An arginine juts from a loop of the target, a peptidase C14 caspase domain-containing protein from unclassified Chloroflexota. The site runs from this loop across a strand to a helix, and the binder facing it is a 112-residue nanobody. Nothing here has been tested at the bench: the structures and all effects on binding are computed.

The target sequence: MVTEKRFALFIATSEYKGSKFKSLPSSVNDVERLGRVLKDPNIDGFMSVKTVANRPTNTVCKAISQFIEDKKQSDVLLVYYSGHGVLDSDGSLCLPLRDTEKRYLSATALEAEFITREMDKKDWDVWC

The starting nanobody: EVQLVESGGGLVQAGGSLRLSCVASGITVSDNSLAWYRQPPGNERDWVATIYDDGTYYADSVKGRFTVSRDNAKNTLYLQMNSLEPEDTATYYCWDENNFIWGQGTLVTVSS

Predicted structure:
Amino acid sequence: MVTEKRFALFIATSEYKGSKFKSLPSSVNDVERLGRVLKDPNIDGFMSVKTVANRPTNTVCKAISQFIEDKKQSDVLLVYYSGHGVLDSDGSLCLPLRDTEKRYLSATALEAEFITREMDKKDWDVWC
Amino acid sequence: EVQLVESGGGLVQAGGSLRLSCVASGITVSDNSLAWYRQPPGNERDWVATIYDDGTYYADSVKGRFTVSRDNAKNTLYLQMNSLEPEDTATYYCWDENNFIWGQGTLVTVSS
């Protein structure tokens, strides 16, 4: 019997530096409600649910990379984001974080493609 | 079985100082990301400060005036509040980001 392990990383921003993005108190409530459900062993039974709330972009990107790096391909990973979403001039989805500067969106926000690229680095068939 | 209990709130004049405490049980404060939030009367709960293994983080409204810290031997989180303003009046809550547990809160009133 193969027993999969389930892990979640929640990213939430309720307060934005410099007032260029409206505060979102509900983002913390969203991750609290979802986290209680996922950790309930009678419902989903996630092995761990970690939250990174109100952190700068570089801290969040590091947390995402670390979250993915120490997991097996048989594991189930959920990355959940609650916060603002903005399209840049090229139409790419940017996820503003605590320290995102609206004038320098692509340089200071979490790009949704960053998560995809980090997940694509996993390769369990290296020796074949 | 995780429990967080805040204390240290009270009435203080503007410009004054208070230190809040959050005593934890069922977790180890050094192994967890813990935060202070506050709820002003009639308003939503606002983030104040967070302590994590790699640093401390503060909302703009409190940076330079408030300091979050912890005492691992007492399993306690602290919030040192200096240069208090009437806008700091709120119920202050301790929050465990990983277990999604709130304390019951401690009231801080800053009079002008």

Numbering is sequential along each chain and follows no antibody scheme. Each trial mutates the working design, meaning the best so far, which is initially the starting nanobody.

The first trial is A59Y in CDR2, where the alanine just grazes target Arg98. Against the working design, the variant ranks far lower for predicted binding. It has no reliable pose, possibly because the ring is too large for the space.

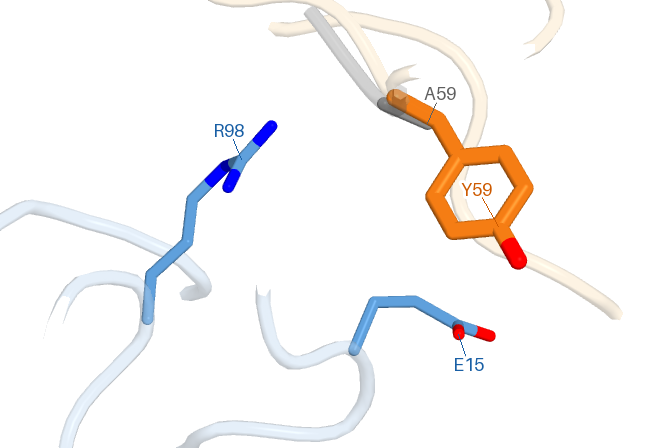
A59Y beside target Glu15 and Arg98, with the old side chain gray, the new one orange and target residues blue. The close-ups each come from a single predicted structure, whose polar contacts are dashed; the text counts only contacts that most of the models share.

Y57N replaces a CDR2 tyrosine that lies against the target's loop arginine, Arg55, and neighbouring Pro56. It is predicted to weaken binding greatly. No clear pose emerges; a small neutral amide probably gives up the ring's packing and offers little in return.

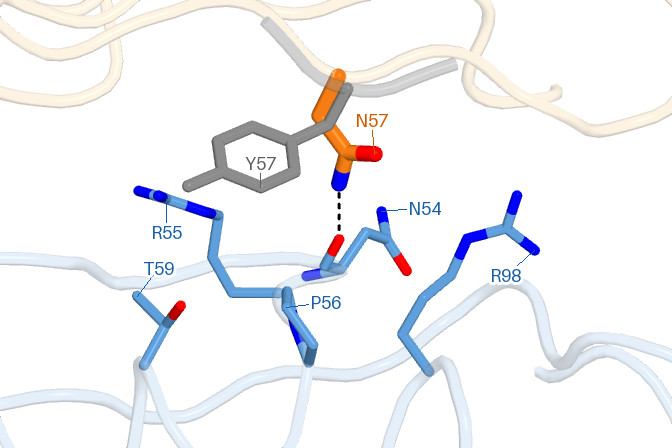
Y57N with target Arg55, Pro56 and Arg98.

Y57D+Y58D removes that same ring along with its neighbour, whose backbone hydrogen-bonds to target Arg98. This binder is expected to hold about as tightly as the working design, which stays. Asp58 keeps the backbone bond and Asp57 forms a salt bridge with target Arg98, while target Arg55 trades binder Ser33 and Glu97 for Asp54. Charge pairing may offset the lost packing.

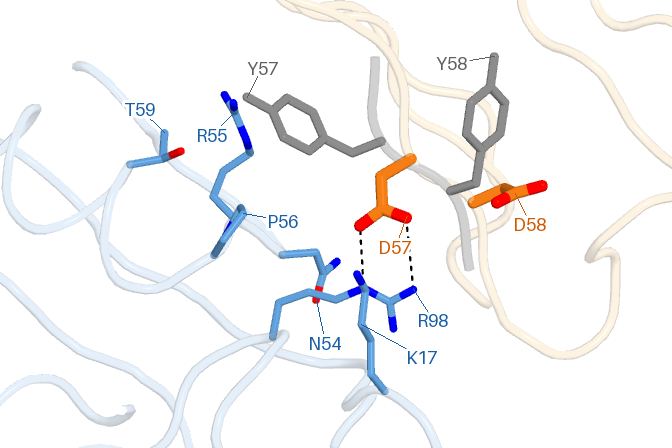
Y57D+Y58D with target Lys17, Arg55, Pro56 and Arg98.

A59W+I101D changes the alanine near target Arg98 and a CDR3 isoleucine that brushes target Arg36. The computed change in binding is a large decrease. The binder cannot be placed with confidence, and either the bulky indole or the new charge could be responsible.

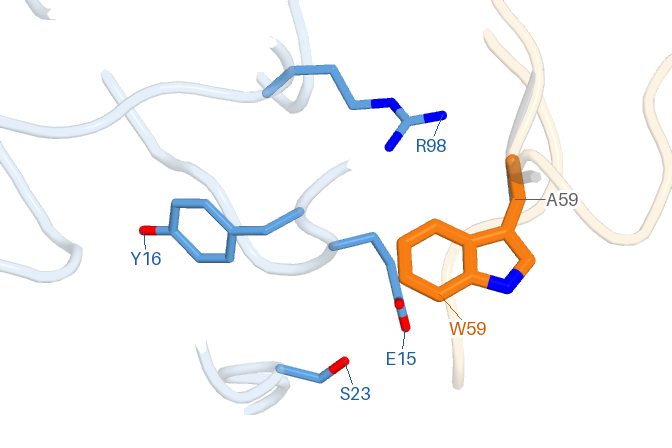
A59W laid onto the earlier design's pose, near target Glu15, Tyr16 and Arg98.

N98G strips the side chain from a CDR3 asparagine that has a backbone hydrogen bond to target Lys39. Its predicted binding ranks far below the working design's. There is no dependable pose to inspect, but glycine may leave the loop too flexible.

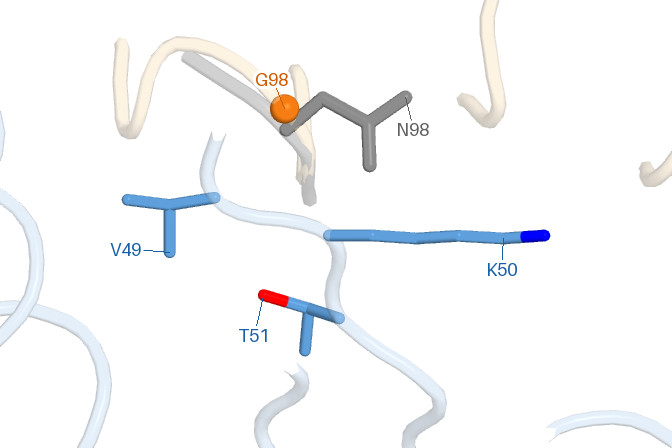
N98G beside target Val49, Lys50 and Thr51.

E97A+N98D alters that asparagine together with Glu97, which rests on target Thr51, bonds to it through the backbone and pairs with target Arg55. The calculation predicts much weaker binding. The pose is uncertain, and I cannot separate the loss of the glutamate from the arrival of an acid next door.

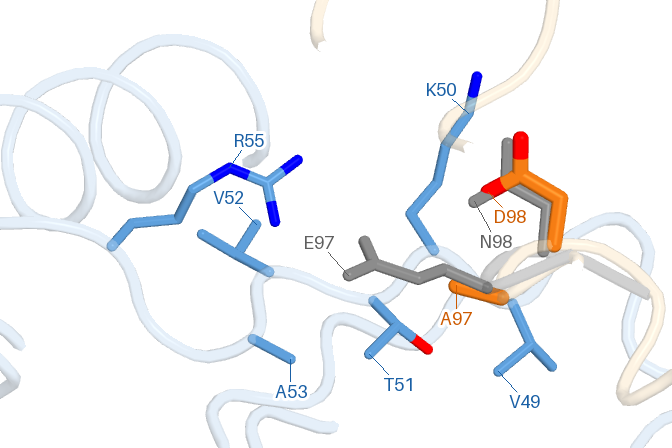
E97A+N98D laid onto the earlier design's pose, near target Lys50, Thr51 and Arg55.

Y57D+F100H takes the tyrosine off target Arg55 and Pro56 and replaces Phe100 in CDR3. That phenylalanine nestles among target Phe10, Glu32, Gly35, Lys39 and Val49, with a backbone hydrogen bond to Arg36. The variant is modelled as binding less tightly than the working design. Asp57 pairs with target Arg98, but His100 retains only the contact with target Glu32. A smaller, polar ring probably suits this partly hydrophobic pocket poorly, although the trial does not isolate it.

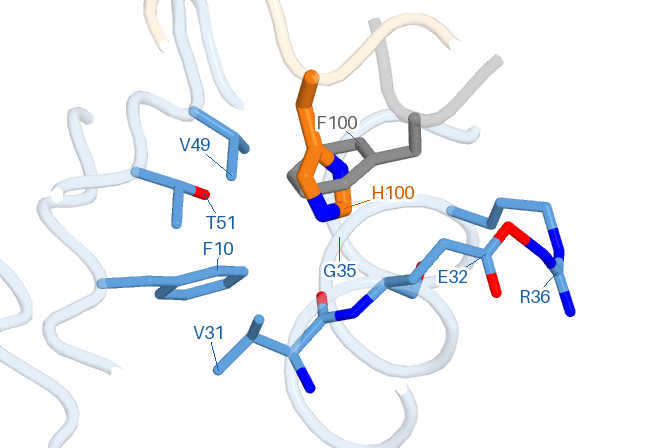
F100H among target Phe10, Glu32, Gly35 and Val49.

N98Q+I101P lengthens the residue bonded to target Lys39 and puts proline where isoleucine skims target Arg36. The predicted effect is a steep drop in binding. No convincing pose remains; either mutation might distort CDR3 around Phe100.

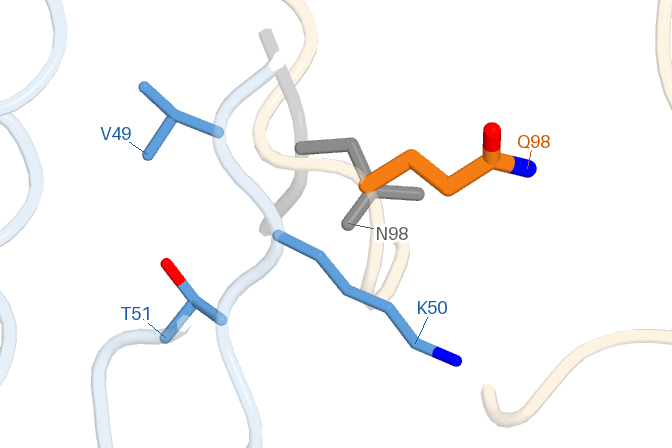
N98Q beside target Val49, Lys50 and Thr51.

F100R swaps the ring lodged between the target's helix and strands for arginine. Compared with the working design, it ranks far lower in computed binding. The pose is unresolved, but a positive charge seems ill suited to a greasy pocket bordered by target Arg36 and Lys39.

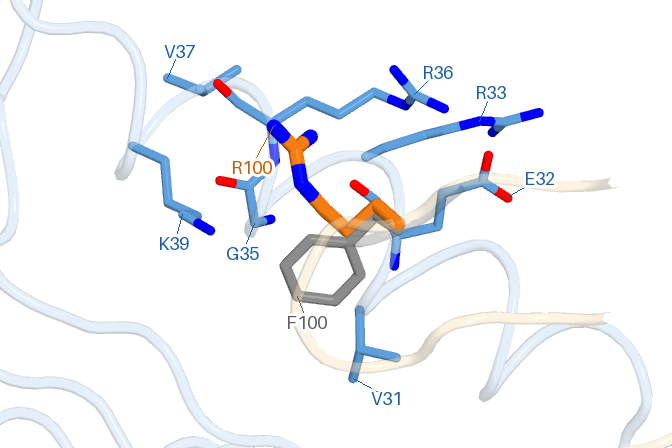
F100R laid onto the earlier design's pose, near target Glu32, Arg36 and Lys39.

W95H shrinks the CDR3 tryptophan that leans on target Val28. It is predicted to weaken binding. His95 only grazes target Glu32, so the likely cost is lost hydrophobic cover over the valine.

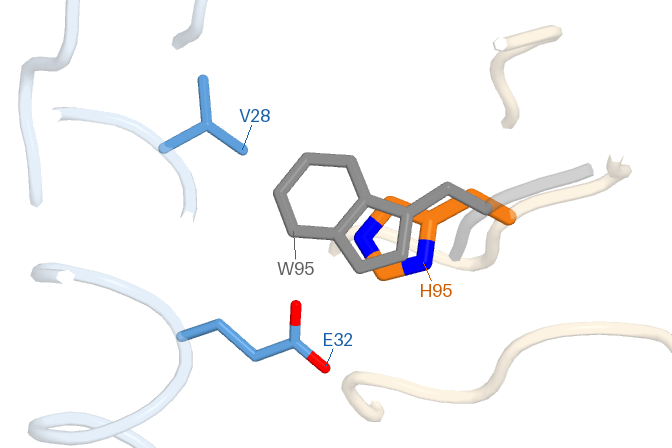
W95H with target Val28 and Glu32.

E97L removes the charge from the glutamate that contacts target Thr51 and Arg55. This binder is expected to engage less tightly than the working design. Leucine keeps both threonine contacts but loses the salt bridge, and binder Asp54 pairs with the arginine instead. Binder Tyr57 gains a hydrogen bond to that arginine but leaves target Pro56. With gains and losses mixed, the contacts offer no single explanation.

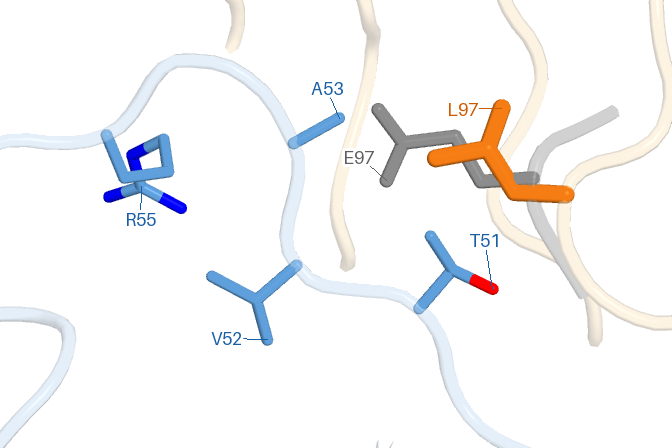
E97L with target Thr51, Ala53 and Arg55.

Y57D+E97N changes two partners of target Arg55, the ring that lies against it and the acid that pairs with it. The computed change in binding is an increase, and this becomes the working design. Binder Asp57 and Asp54 now both form salt bridges with the arginine, while Asn97 preserves the contacts with target Thr51. Binder Tyr52 gains a hydrogen bond to the backbone of target Ala53, though others go, including the one from binder Asn98 to target Lys39. The pair plausibly works by moving negative charge from CDR3 to CDR2.

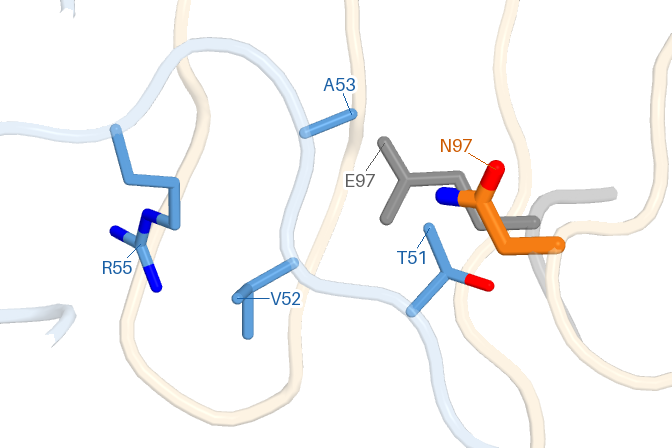
E97N with target Thr51, Ala53 and Arg55.

N98F+F100H replaces the asparagine, now only skimming target Lys39, Val49 and Lys50, and the pocket phenylalanine, which now also reaches target Val31. The variant ranks far below the working design for predicted binding. It has no trustworthy pose; a ring added at 98 apparently cannot stand in for the one at 100.

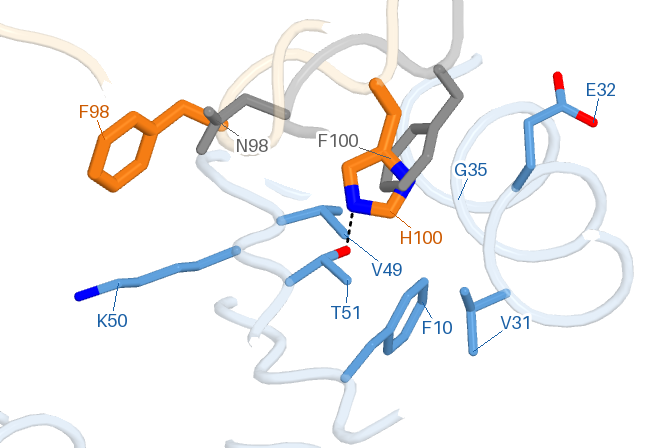
N98F+F100H with target Phe10, Val31, Val49 and Lys50.

A59V adds two methyl groups to the alanine at the edge of target Arg98. It is predicted to strengthen binding and is carried forward. Val59 rests against target Glu15, probably filling a gap too small for tyrosine or tryptophan.

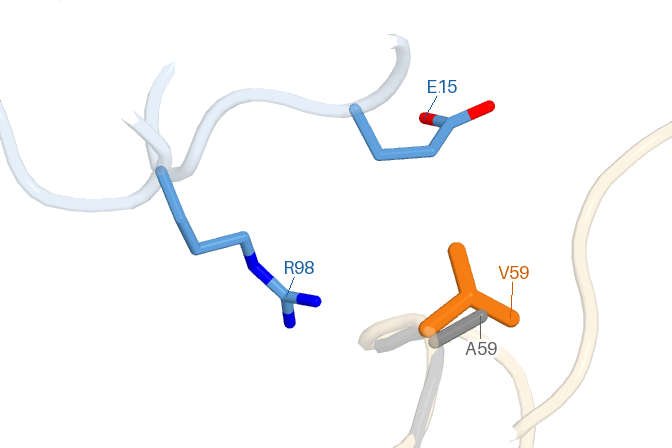
A59V with target Glu15 and Arg98.

D54W replaces one of the CDR2 acids paired with target Arg55. The resulting binder is modelled as holding far less tightly than the working design. No firm pose is found; tryptophan cannot make the salt bridge, and its bulk may add to the cost.

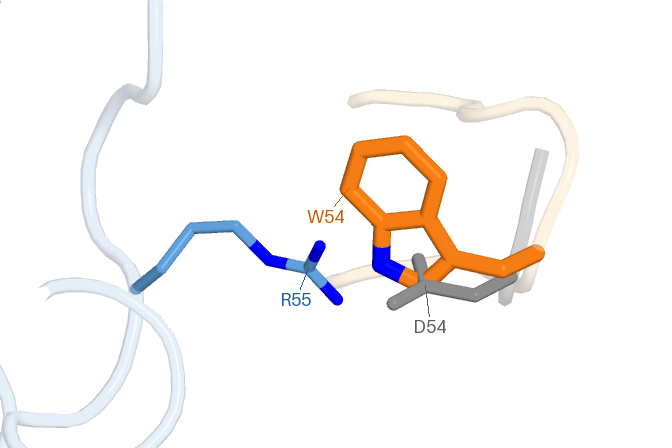
D54W laid onto the earlier design's pose, beside target Arg55.

D57L replaces the other acid on target Arg55. The predicted result is a large loss of binding. The nanobody adopts a different pose, with Leu57 against target Lys17. Presumably leucine supplies neither the charge of aspartate nor the flat face of tyrosine.

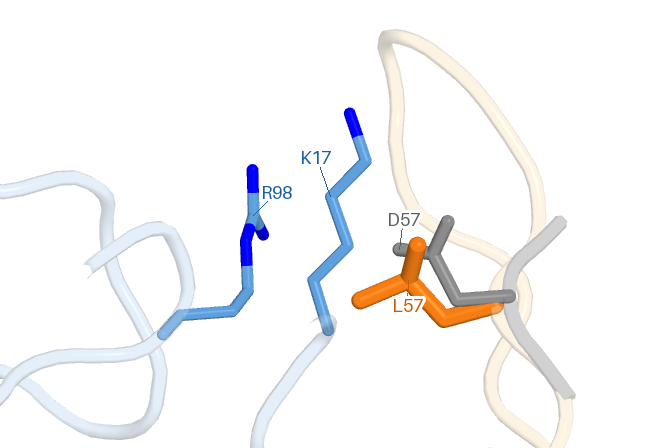
D57L near target Lys17 and Arg98, with the old binder laid onto the new pose.

D57E+Y58D lengthens that acid and replaces the tyrosine whose backbone bonds to target Arg98. The variant ranks higher for predicted binding and becomes the working design. Glu57 keeps the salt bridge and also lies along target Arg55, while Asp58 retains the backbone bond. Longer reach may help, as may extra negative charge near the target's arginines, but neither mutation can be credited alone.

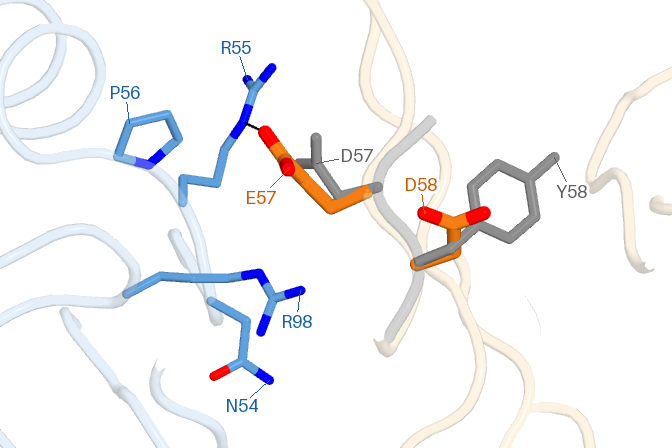
D57E+Y58D with target Asn54, Arg55, Pro56 and Arg98.

E57F+F100H changes the glutamate on target Arg55 and the ring in the pocket by target Phe10. Binding is predicted to weaken sharply. The pose is no longer well defined, perhaps because two anchors are disturbed together.

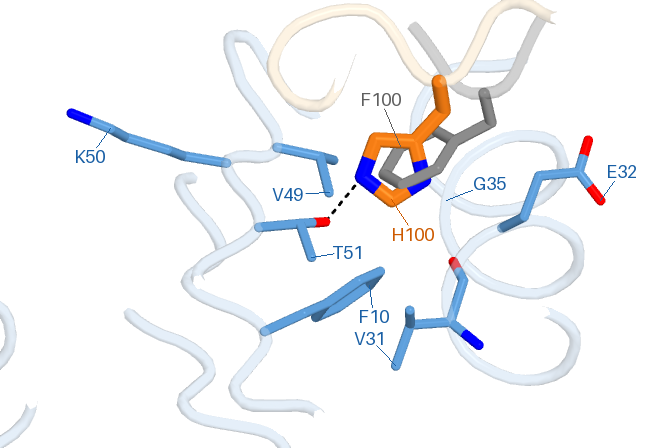
F100H among target Phe10, Val31, Glu32 and Val49.

The best design overall therefore carries Y57E+Y58D+A59V+E97N. Its predicted binding is far better than the starting nanobody's, and its interface is modelled with confidence.

Its sequence: EVQLVESGGGLVQAGGSLRLSCVASGITVSDNSLAWYRQPPGNERDWVATIYDDGTEDVDSVKGRFTVSRDNAKNTLYLQMNSLEPEDTATYYCWDNNNFIWGQGTLVTVSS

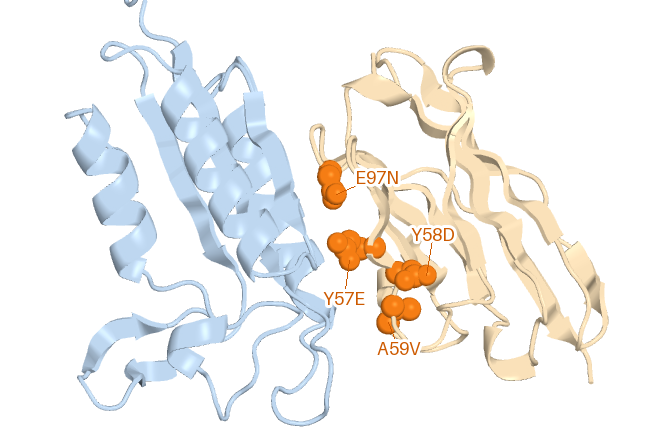
The final complex, with the target pale blue, the binder pale orange and the side chains changed by Y57E+Y58D+A59V+E97N as orange spheres.

For this target, the predictions favor acids at binder positions 54 and 57, converging on target Arg55. The best combination has glutamate at 57, aspartate at 58 and a neutral asparagine at 97 against target Thr51. They also favor a small hydrophobic side chain, valine, at 59 against target Glu15, tryptophan at 95 over target Val28, and phenylalanine at 100 in the pocket lined by target Phe10, Val31 and Val49. The framework adds contacts that no trial probes, including Trp47 and Asp60 with target Arg98, and Trp102 with target Val28 and Glu32.

The predictions argue against large rings at binder positions 54 and 59, leucine or asparagine at 57, histidine at 95, and polar or charged side chains at 100. They also favor leaving binder Asn98 alone: it makes little contact, yet every variant that changes it fares far worse, although only glycine is tried by itself.